# Editing a nanobody against an XRE-family regulator

Our target was a transcriptional regulator with an XRE-family HTH domain, from Actinomycetes.

Target sequence: MADAPSPALSPEETGVDGLSQFGARVREFRKARGLTQHQLAETAGIDRKTINRIENTRYSPTLTNVFAIADALEIPANKLL

Starting nanobody, numbered straight along the chain like the target: QVQLQESGGGLVQPGGSLRLSCAASGSTSDISFIGWYRQVPGKERELVATISKRGRKNFADSARGRFTISRGNAKNTVYLQMNNLKPEDTAVYYCWSLSRSDYDGRTWGQGTQVTVSS

In silico complex, binder last:
Amino acid sequence: MADAPSPALSPEETGVDGLSQFGARVREFRKARGLTQHQLAETAGIDRKTINRIENTRYSPTLTNVFAIADALEIPANKLL
Amino acid sequence: QVQLQESGGGLVQPGGSLRLSCAASGSTSDISFIGWYRQVPGKERELVATISKRGRKNFADSARGRFTISRGNAKNTVYLQMNNLKPEDTAVYYCWSLSRSDYDGRTWGQGTQVTVSS
């Protein structure tokens, strides 16, 4: 008899808490590397205001944003998710 | 773990140059970012320059155009070339590295004094 399968995701994992965690991770990885938001934005090819909004959970990043930020930080994208 | 040893600090006149070296040992293949911070007594450490594993360089505004950062052969040594030095560059300079791709693998050297004075 097999155990019941675990749910794929809880509501919190797909909602605002997920955006908050993403923004926090971007900030922490950026600060650990000694980068300003401006420097991260330049490297990622993303507007500086958009980086600020992403970090403060004021903007939902696109997948393109996620991959560009991960590449600029030189980490696998899954470290941000 | 990574150990960092700075050298090359000293006293220099305004307009002069210094080259700081940072020798890394231990688990150096895990270093993702390495560079330099500086600290004036009573103030927080501030970024000077970093170089990533892929060779991307970043500089504080105060250093841009005057300082360069590079890696030596085998990438276990990092150099900070400081040109056109000013009295406000006087500080303890710390080598700094980030091990692994996570944000919790940071290591600091013990620091080297740079004094720019006439």
């Amino acid at each position: 008899m097999a155990d019941a399968p675990s749910p794929a995701l809880s509501p919190e994992e797909t909602g605002v808490d997920g955006l908050s965690q993403f923004g926090a991770r971007v900030r922490e990885f950026r600060k650990a590397r000694g980068l300003t938001q401006h420097q991260l934005a330049e490297t990622a090819g993303i507007d500086r205001k958009t980086i600020n909004r992403i970090e403060n959970t004021r903007y939902s990043p696109t997948l393109t944003n996620v991959f560009a930020i991960a590449d600029a930080l030189e980490i696998p994208a899954n470290k941000l998710l | 773990q990574v150990q960092l040893q700075e050298s090359g600090g000293g006293l220099v006149q305004p307009g002069g140059s210094l080259r700081l070296s940072c020798a890394a040992s231990g688990s150096t293949s895990d270093i993702s970012f390495i560079g330099w911070y500086r600290q004036v007594p009573g103030k927080e450490r501030e970024l000077v320059a970093t170089i990533s594993k892929r060779g991307r360089k970043n500089f504080a505004d105060s250093a841009r155009g005057r300082f360069t950062i590079s890696r030596g052969n085998a990438k276990n040594t990092v150099y900070l070339q400081m040109n056109n030095l000013k009295p406000e560059d006087t500080a303890v300079y710390y080598c700094w590295s980030l091990s692994r791709s996570d944000y919790d693998g940071r290591t600091w050297g013990q620091g080297t004094q740079v004094t720019v004075s006439s």

Everything that follows, structures and outcomes alike, was computed; nothing here was measured in an assay.

## 1. Arg56Ile, Leu98Glu, Ser101Ile

We began with three edits. In CDR2, Arg56 packed against the target's Thr43, hydrogen-bonded to the backbone of Asp71, and formed salt bridges with Asp71 and Glu74. In CDR3, Leu98 packed on the target's Ala32 and Arg33, while Ser101 made only light contacts.

In silico, the triple variant's affinity fell far below that of the starting design, which stayed the current lead. The model gave no reliable pose, so new contacts can't be read. One likely factor is that isoleucine took a positive charge away from two target acids.

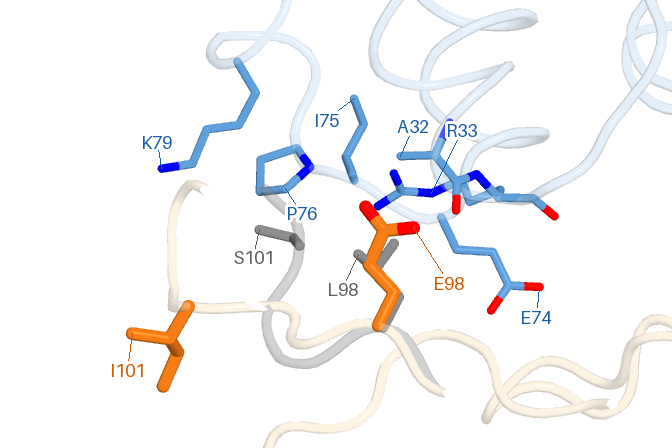
Close-up of Leu98Glu and Ser101Ile laid onto the earlier design's pose, with old side chains gray, new ones orange and the target's Ala32, Arg33, Glu74, Ile75, Pro76 and Lys79 blue. Dashes in these pictures mark polar contacts in a single prediction; the text goes by what most predictions agree on, which may be fewer bonds.

## 2. Thr50Ser, Leu98Phe, Ser101Gly

Next came Thr50Ser in CDR2, with Leu98Phe and Ser101Gly in CDR3. Thr50 grazed the target's Arg33; Leu98 packed on Ala32 and Arg33; Ser101 sat lightly near Phe29, Arg33, Ile75 and Lys79.

Introducing these edits was predicted to lower binding to the target by a wide margin, and the lead was unchanged. Again the pose was too uncertain to interpret. Perhaps the bulkier phenylalanine ring did not fit where leucine had, but the three edits can't be separated.

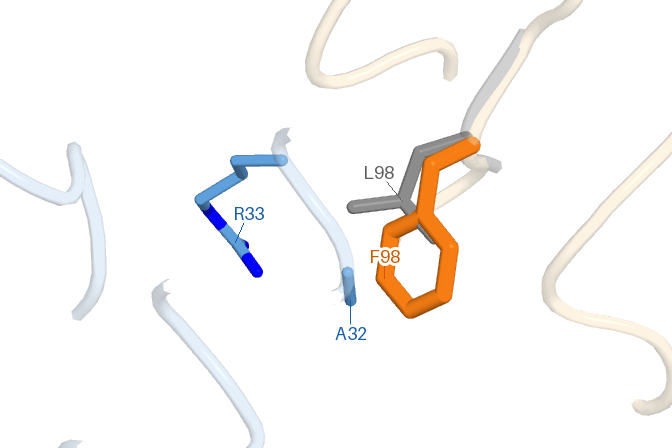
Close-up of Leu98Phe laid onto the earlier design's pose, beside the target's Ala32 and Arg33.

## 3. Arg56Gln, Trp96Asn, Ser101Met

Here Arg56, with its salt bridges to the target's Asp71 and Glu74, became glutamine. Trp96, a CDR3 residue packed on the target's Ala32 and Arg33, became asparagine. The lightly placed Ser101 became methionine.

The triple variant — a predicted drop; it was modelled to bind the target worse than the current lead, which we kept. No trustworthy pose came back. The likely cost was losing both a positive charge and a broad aromatic surface.

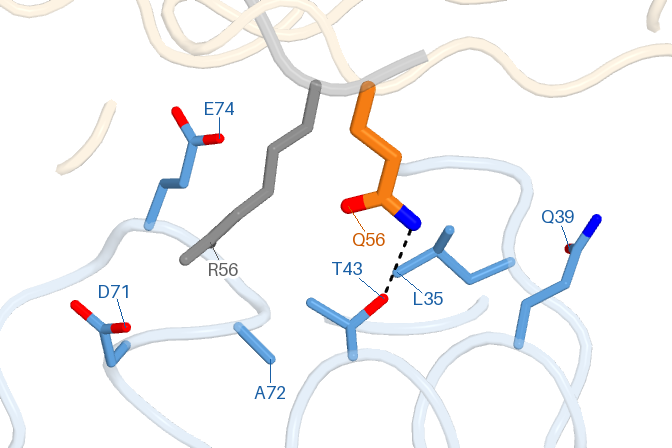
Close-up of Arg56Gln, with the target's Leu35, Gln39, Thr43, Asp71, Ala72 and Glu74.

## 4. Ser52Gly, Arg56Val, Arg106Lys

Ser52, in CDR2, hydrogen-bonded to the target's Glu74. Arg56 held its place beside Asp71 and Glu74, and Arg106, in CDR3, brushed Ala32. The edits were Ser52Gly, Arg56Val and Arg106Lys.

With all three in the sequence, predicted affinity was much lower, so the lead stood. The pose was unreliable. Glycine has no side chain to hydrogen-bond with and valine has no charge, so both links to the target's acids were probably weakened.

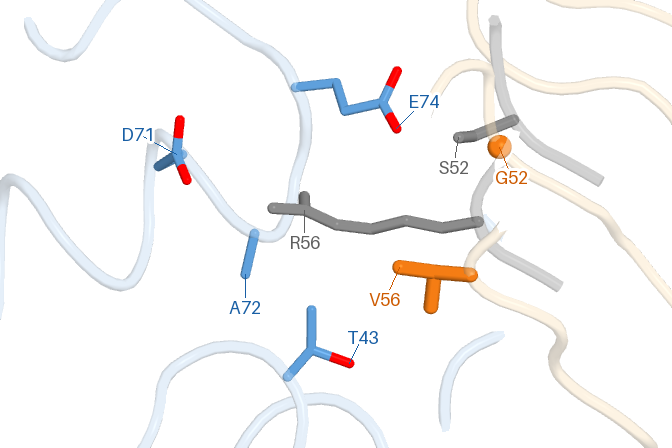
Close-up of Arg56Val and Ser52Gly, with the target's Thr43, Asp71, Ala72 and Glu74.

## 5. Ser32Thr, Phe33Arg

We moved to CDR1. Ser32 lightly touched the target's Arg33, and Phe33 of the binder packed on that same arginine. The edits were Ser32Thr and Phe33Arg.

Per the model, the pair probably lowered affinity for the target, and by a lot; the lead did not change. There was no dependable pose, but an arginine placed near the target's own Arg33 would be expected to meet like charge.

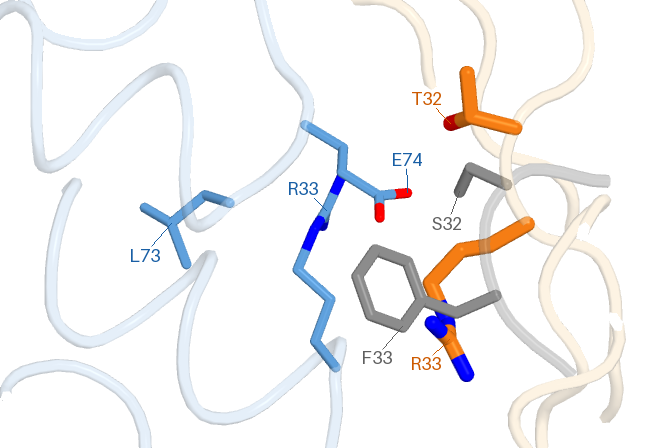
Close-up of Phe33Arg and Ser32Thr, with the target's Arg33, Leu73 and Glu74.

## 6. Phe33Asn, Asn58Leu, Ser101Asn

The binder's Phe33 still packed on the target's Arg33. Asn58, in CDR2, packed on Leu35 and Gln39, and Ser101 made its usual light contacts. This variant carried Phe33Asn, Asn58Leu and Ser101Asn.

In silico, its affinity declined steeply relative to the current lead, which we retained. The interface could not be modelled with confidence. Asparagine lacks phenylalanine's aromatic surface, a plausible part of the loss, though Asn58Leu may have contributed.

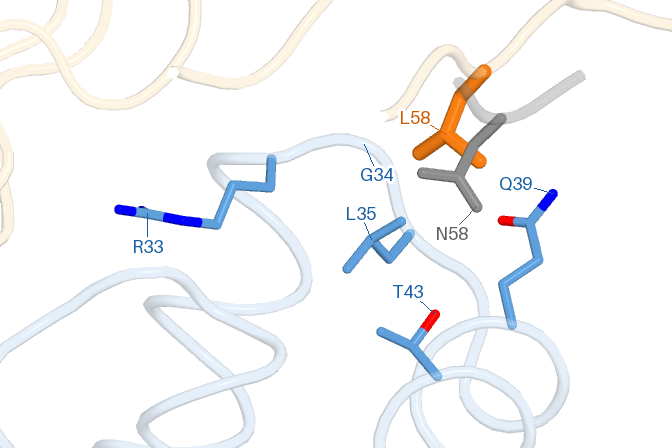
Close-up of Asn58Leu, with the target's Arg33, Gly34, Leu35, Gln39 and Thr43.

## 7. Leu98Ile, Arg100Trp, Asp102Ser

All three edits fell in CDR3. Leu98 packed on the target's Ala32 and Arg33. Arg100 only grazed Arg33, and Asp102 lightly touched Phe29 and Arg33.

Introducing Leu98Ile, Arg100Trp and Asp102Ser was predicted to raise binding to the target, and this variant became the current lead. Trp100 now packed on the target's Pro76 and Lys79, Ile98 packed on Ala32, and Ser102 remained a light contact. Elsewhere, Ser32 gained a hydrogen bond to Arg33, Phe33 reached Leu35, and Lys53's backbone hydrogen-bonded to Glu74. Tryptophan's large surface probably helped, but the credit is shared.

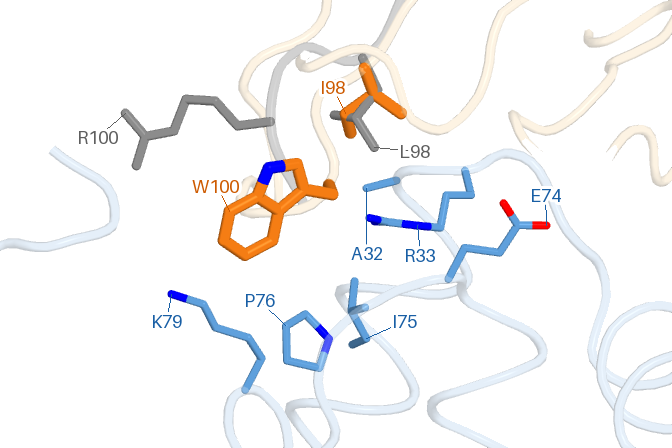
Close-up of Arg100Trp and Leu98Ile, with the target's Ala32, Arg33, Glu74, Ile75, Pro76 and Lys79.

## 8. Ser52Glu, Phe59Thr

Back in CDR2, Ser52 hydrogen-bonded to the target's Glu74, and Phe59 used its backbone to hydrogen-bond to Gln39. The edits were Ser52Glu and Phe59Thr.

The double variant — a large predicted drop; it was modelled to bind the target far worse, and the lead held. No pose could be trusted. Glutamate facing the target's Glu74 would set two negative charges against each other, the likeliest problem we can name.

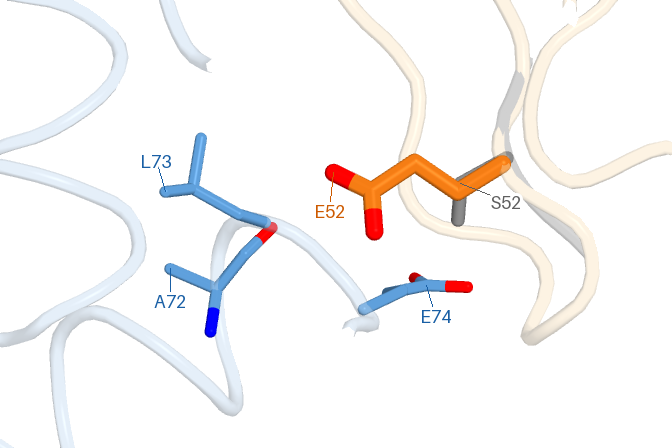
Close-up of Ser52Glu laid onto the earlier design's pose, with the target's Ala72, Leu73 and Glu74.

## 9. Arg56Lys, Phe59Trp, Ser101Arg

This variant took Arg56, the residue bonded to Asp71 and Glu74, to lysine. It also changed Phe59, whose backbone met the target's Gln39, to tryptophan, and Ser101, now just grazing Lys79, to arginine.

With these edits in the sequence, predicted affinity was about unchanged, and the existing lead was kept. Lys56 still packed on Thr43 but lost the salt bridges and the bond to Asp71. Trp59 kept its backbone bond, Arg101's backbone gained one to Lys79, and the binder's Phe33 reached Leu73. These gains may have offset the losses; lysine also keeps the positive charge.

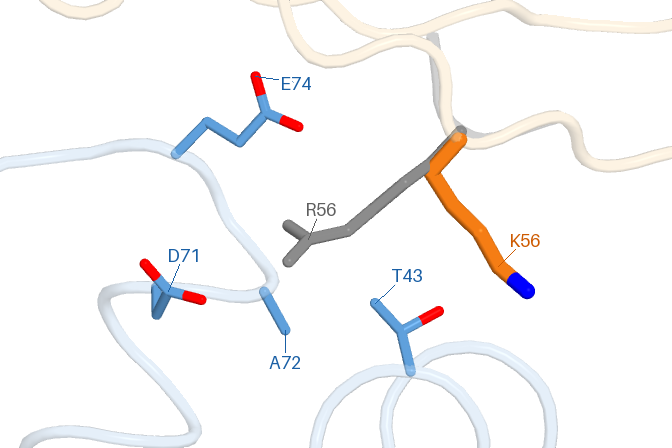
Close-up of Arg56Lys, with the target's Thr43, Asp71, Ala72 and Glu74.

## 10. Ser32Pro, Phe33Leu

In the current lead, CDR1's Ser32 hydrogen-bonded to the target's Arg33, and Phe33 packed on Arg33, Leu35 and Glu74. We tried Ser32Pro with Phe33Leu.

Per the model, the pair probably lowered affinity for the target substantially, so nothing was carried forward. The pose was not reliable. Proline's side chain cannot hydrogen-bond and leucine is smaller than phenylalanine, so both contacts likely suffered.

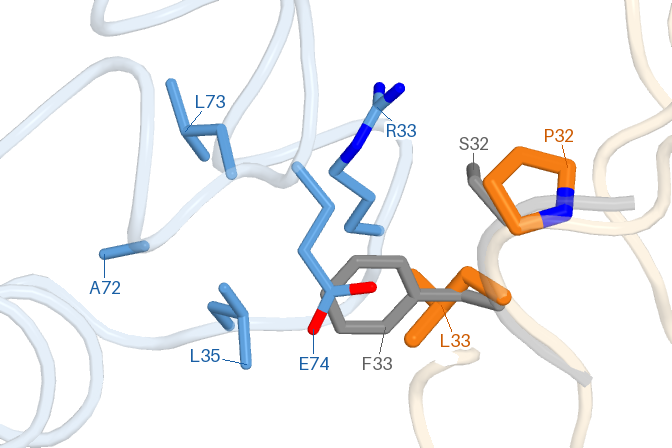
Close-up of Phe33Leu and Ser32Pro laid onto the earlier design's pose, with the target's Arg33, Leu35, Ala72, Leu73 and Glu74.

## 11. Ser32His, Tyr103Phe

Ser32 again started with its hydrogen bond to the target's Arg33. Tyr103, in CDR3, packed on Glu28 and Phe29. The edits were Ser32His and Tyr103Phe.

In silico, this variant's affinity declined relative to the current lead, which stayed put. This time the pose was readable. His32 packed on Glu74 and hydrogen-bonded to its backbone, but no longer bonded to Arg33. Phe103 kept only Glu28, and the binder's Phe33 lost Leu35. The new contacts probably did not repay those losses.

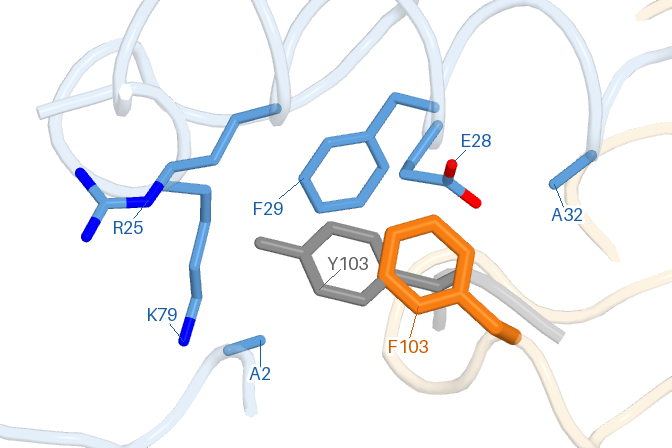
Close-up of Tyr103Phe, with the target's Ala2, Arg25, Glu28, Phe29, Ala32 and Lys79.

## 12. Phe33Leu, Trp100Ile, Tyr103Val

Three aromatics were edited together. Phe33 packed on the target's Arg33, Leu35 and Glu74; Trp100 on Pro76 and Lys79; Tyr103 on Glu28 and Phe29. They became leucine, isoleucine and valine.

Introducing these edits was predicted to lower binding to the target sharply, and the lead remained. No firm pose emerged. Smaller side chains at 33 and 100 probably gave up useful contact surface, though the trial cannot apportion blame.

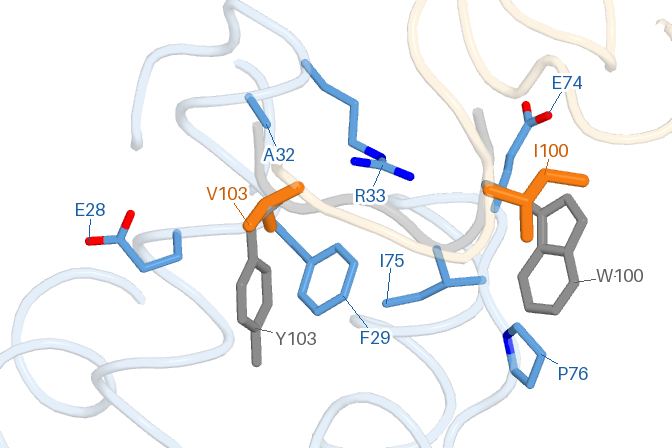
Close-up of Trp100Ile and Tyr103Val, with the target's Glu28, Phe29, Ala32, Arg33, Glu74, Ile75 and Pro76.

## 13. Ser32Asn, Asp104Ser

Ser32 still offered one hydrogen bond to the target's Arg33. Asp104, in CDR3, had no steady contact with the target. The edits were Ser32Asn and Asp104Ser.

The double variant — a predicted keeper; it was modelled to bind the target far better, and it became the current lead. Asn32 kept the bond to Arg33 and added side-chain bonds to the backbones of Leu73 and Glu74. Ser104 grazed Ala32, Tyr103 picked up Arg25, and Phe33 let go of Glu74. Asparagine's polar amide, longer than serine's hydroxyl, probably helped, though Asp104Ser may share the credit.

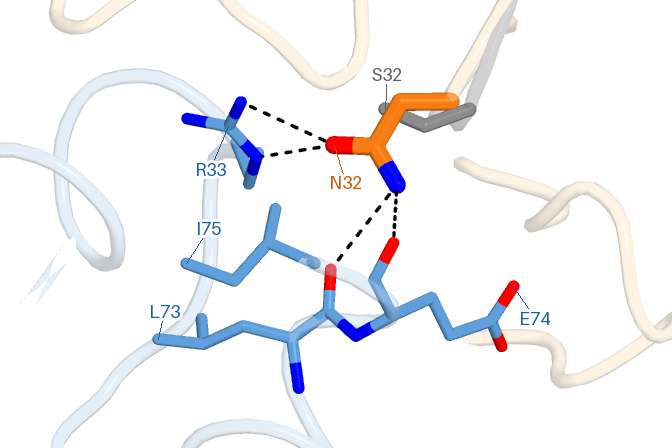
Close-up of Ser32Asn, with the target's Arg33, Leu73, Glu74 and Ile75.

## 14. Lys53Arg, Trp96Phe, Ser101Thr

Lys53, in CDR2, hydrogen-bonded to the target's Glu74 through its backbone. Trp96 packed on Arg33, and Ser101 grazed Lys79. The edits were Lys53Arg, Trp96Phe and Ser101Thr.

Once these were in the sequence, predicted affinity was lower, and the lead was retained. Arg53 and Phe96 made only light contacts, and Thr101 had none that lasted. Phe33 regained Glu74, but Asn32 lost its bond to Leu73, Ser99 its backbone bond to Arg33, and Trp100 its packing on Lys79. Phenylalanine's smaller surface may be part of the reason.

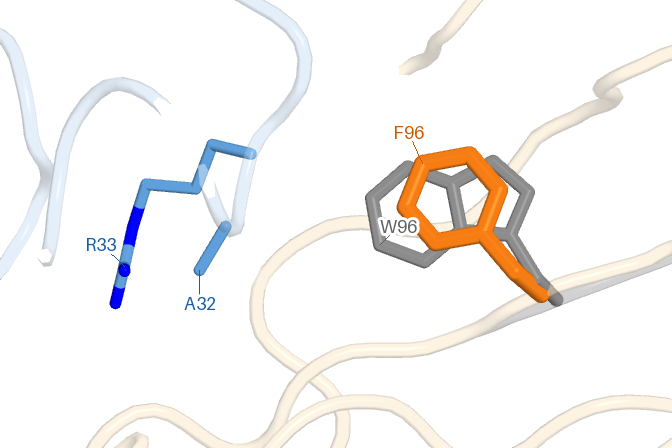
Close-up of Trp96Phe, with the target's Ala32 and Arg33.

## 15. Lys57Ala, Ser101Thr, Tyr103Ile

CDR2's Lys57 had no steady contact with the target. Ser101 grazed Lys79, and Tyr103 packed on Arg25 and Phe29. We tested Lys57Ala, Ser101Thr and Tyr103Ile.

Per the model, the trio probably boosted affinity for the target, and it became the current lead. Ile103 packed on Glu28 and Phe29, and its backbone hydrogen-bonded to Arg33. Ala57 still touched nothing steadily, and Thr101 only grazed Lys79. Greasy isoleucine probably suited Phe29, but the edits were not isolated.

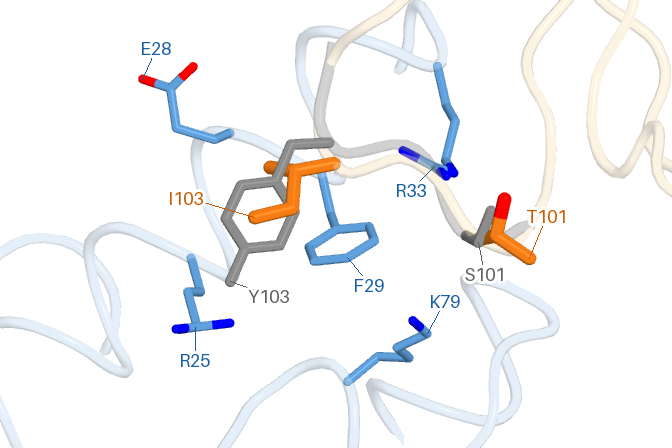
Close-up of Tyr103Ile and Ser101Thr, with the target's Arg25, Glu28, Phe29, Arg33 and Lys79.

## 16. Phe33Trp, Ser102Thr, Ile103Thr

The binder's Phe33 now packed on the target's Arg33, Leu35 and Leu73. Ser102 and Ile103 each hydrogen-bonded to Arg33 through the backbone, and Ile103 also packed on Glu28 and Phe29. The edits were Phe33Trp, Ser102Thr and Ile103Thr.

In silico, this variant's affinity dropped far below the current lead's, and the lead stayed. Trp33 kept Arg33 and Leu35 and hydrogen-bonded to Leu73's backbone, while Arg54 gained a salt bridge with Glu74. But both backbone bonds to Arg33 vanished, and Thr103 packed only on Phe29. Those losses point the right way, yet don't fully explain so large a fall.

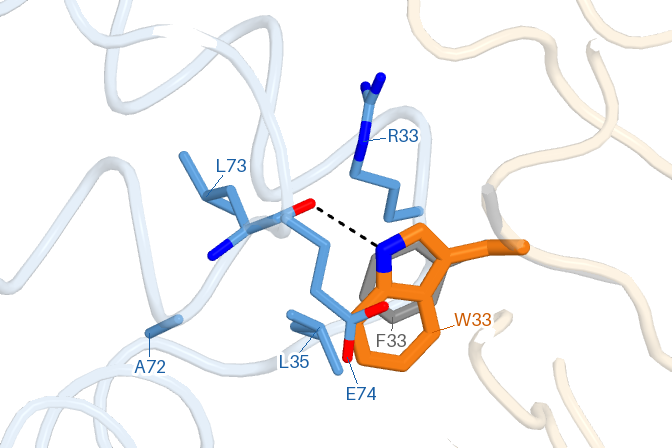
Close-up of Phe33Trp, with the target's Arg33, Leu35, Ala72, Leu73 and Glu74.

## 17. Ser52Thr, Ile98Arg

Ser52 held its hydrogen bond to the target's Glu74, and Ile98 packed on Ala32 and Arg33. The edits were Ser52Thr and Ile98Arg.

Introducing the pair was predicted to lower binding to the target greatly, and the lead was untouched. The pose was not dependable. Arginine at 98 would bring positive charge up to the target's Arg33, a likely source of trouble.

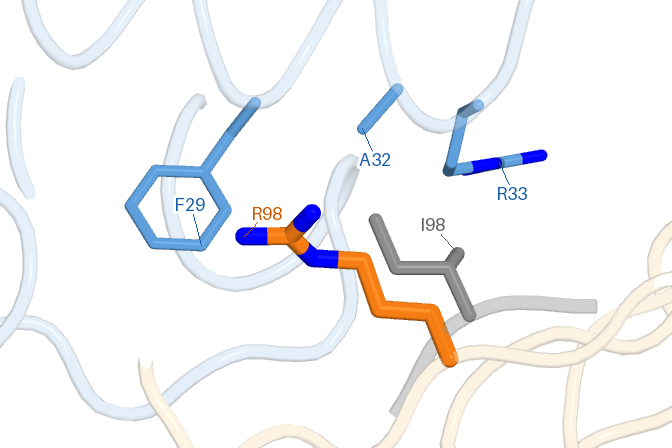
Close-up of Ile98Arg, with the target's Phe29, Ala32 and Arg33.

## The final design

The overall best was the Lys57Ala, Ser101Thr, Tyr103Ile variant, built on the two earlier improvements. It was predicted to bind far better than the starting design, with a confidently modelled interface.

Final sequence: QVQLQESGGGLVQPGGSLRLSCAASGSTSDINFIGWYRQVPGKERELVATISKRGRANFADSARGRFTISRGNAKNTVYLQMNNLKPEDTAVYYCWSISWTSISGRTWGQGTQVTVSS

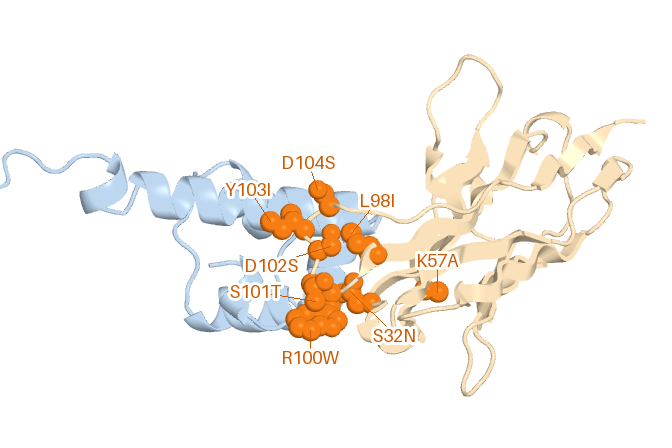
The whole final complex, target pale blue and binder pale orange, with the side chains that differ from the start as orange spheres.

## What this target wants from a binder

The predictions favor an aromatic anchor in CDR1: Phe33, packed on the target's Arg33, Leu35 and Leu73. Every variant that replaced it fared far worse, though always alongside other edits. Next to it, position 32 favors a polar side chain that can hydrogen-bond, with asparagine the best seen.

In CDR2, the target's Asp71 and Glu74 favor positive charge at 56. Neutral replacements came with losses, while lysine came with no net change. Ser52 is best left alone, since all three of its replacements sat in much weaker variants, and a negative charge there looks especially unwise.

In CDR3, the predictions favor Trp96 against Arg33, Trp100 against Pro76 and Lys79, a mid-sized greasy residue at 98, and isoleucine at 103 near Phe29. At 98, phenylalanine and both charged residues accompanied large losses. Position 101 touches the target lightly, and threonine there appeared in both a weaker and a stronger variant, so it teaches little.

Above all, avoid adding positive charge beside the target's Arg33 or negative charge beside its Glu74. Because every trial combined edits, these are leanings to test one at a time, not settled rules.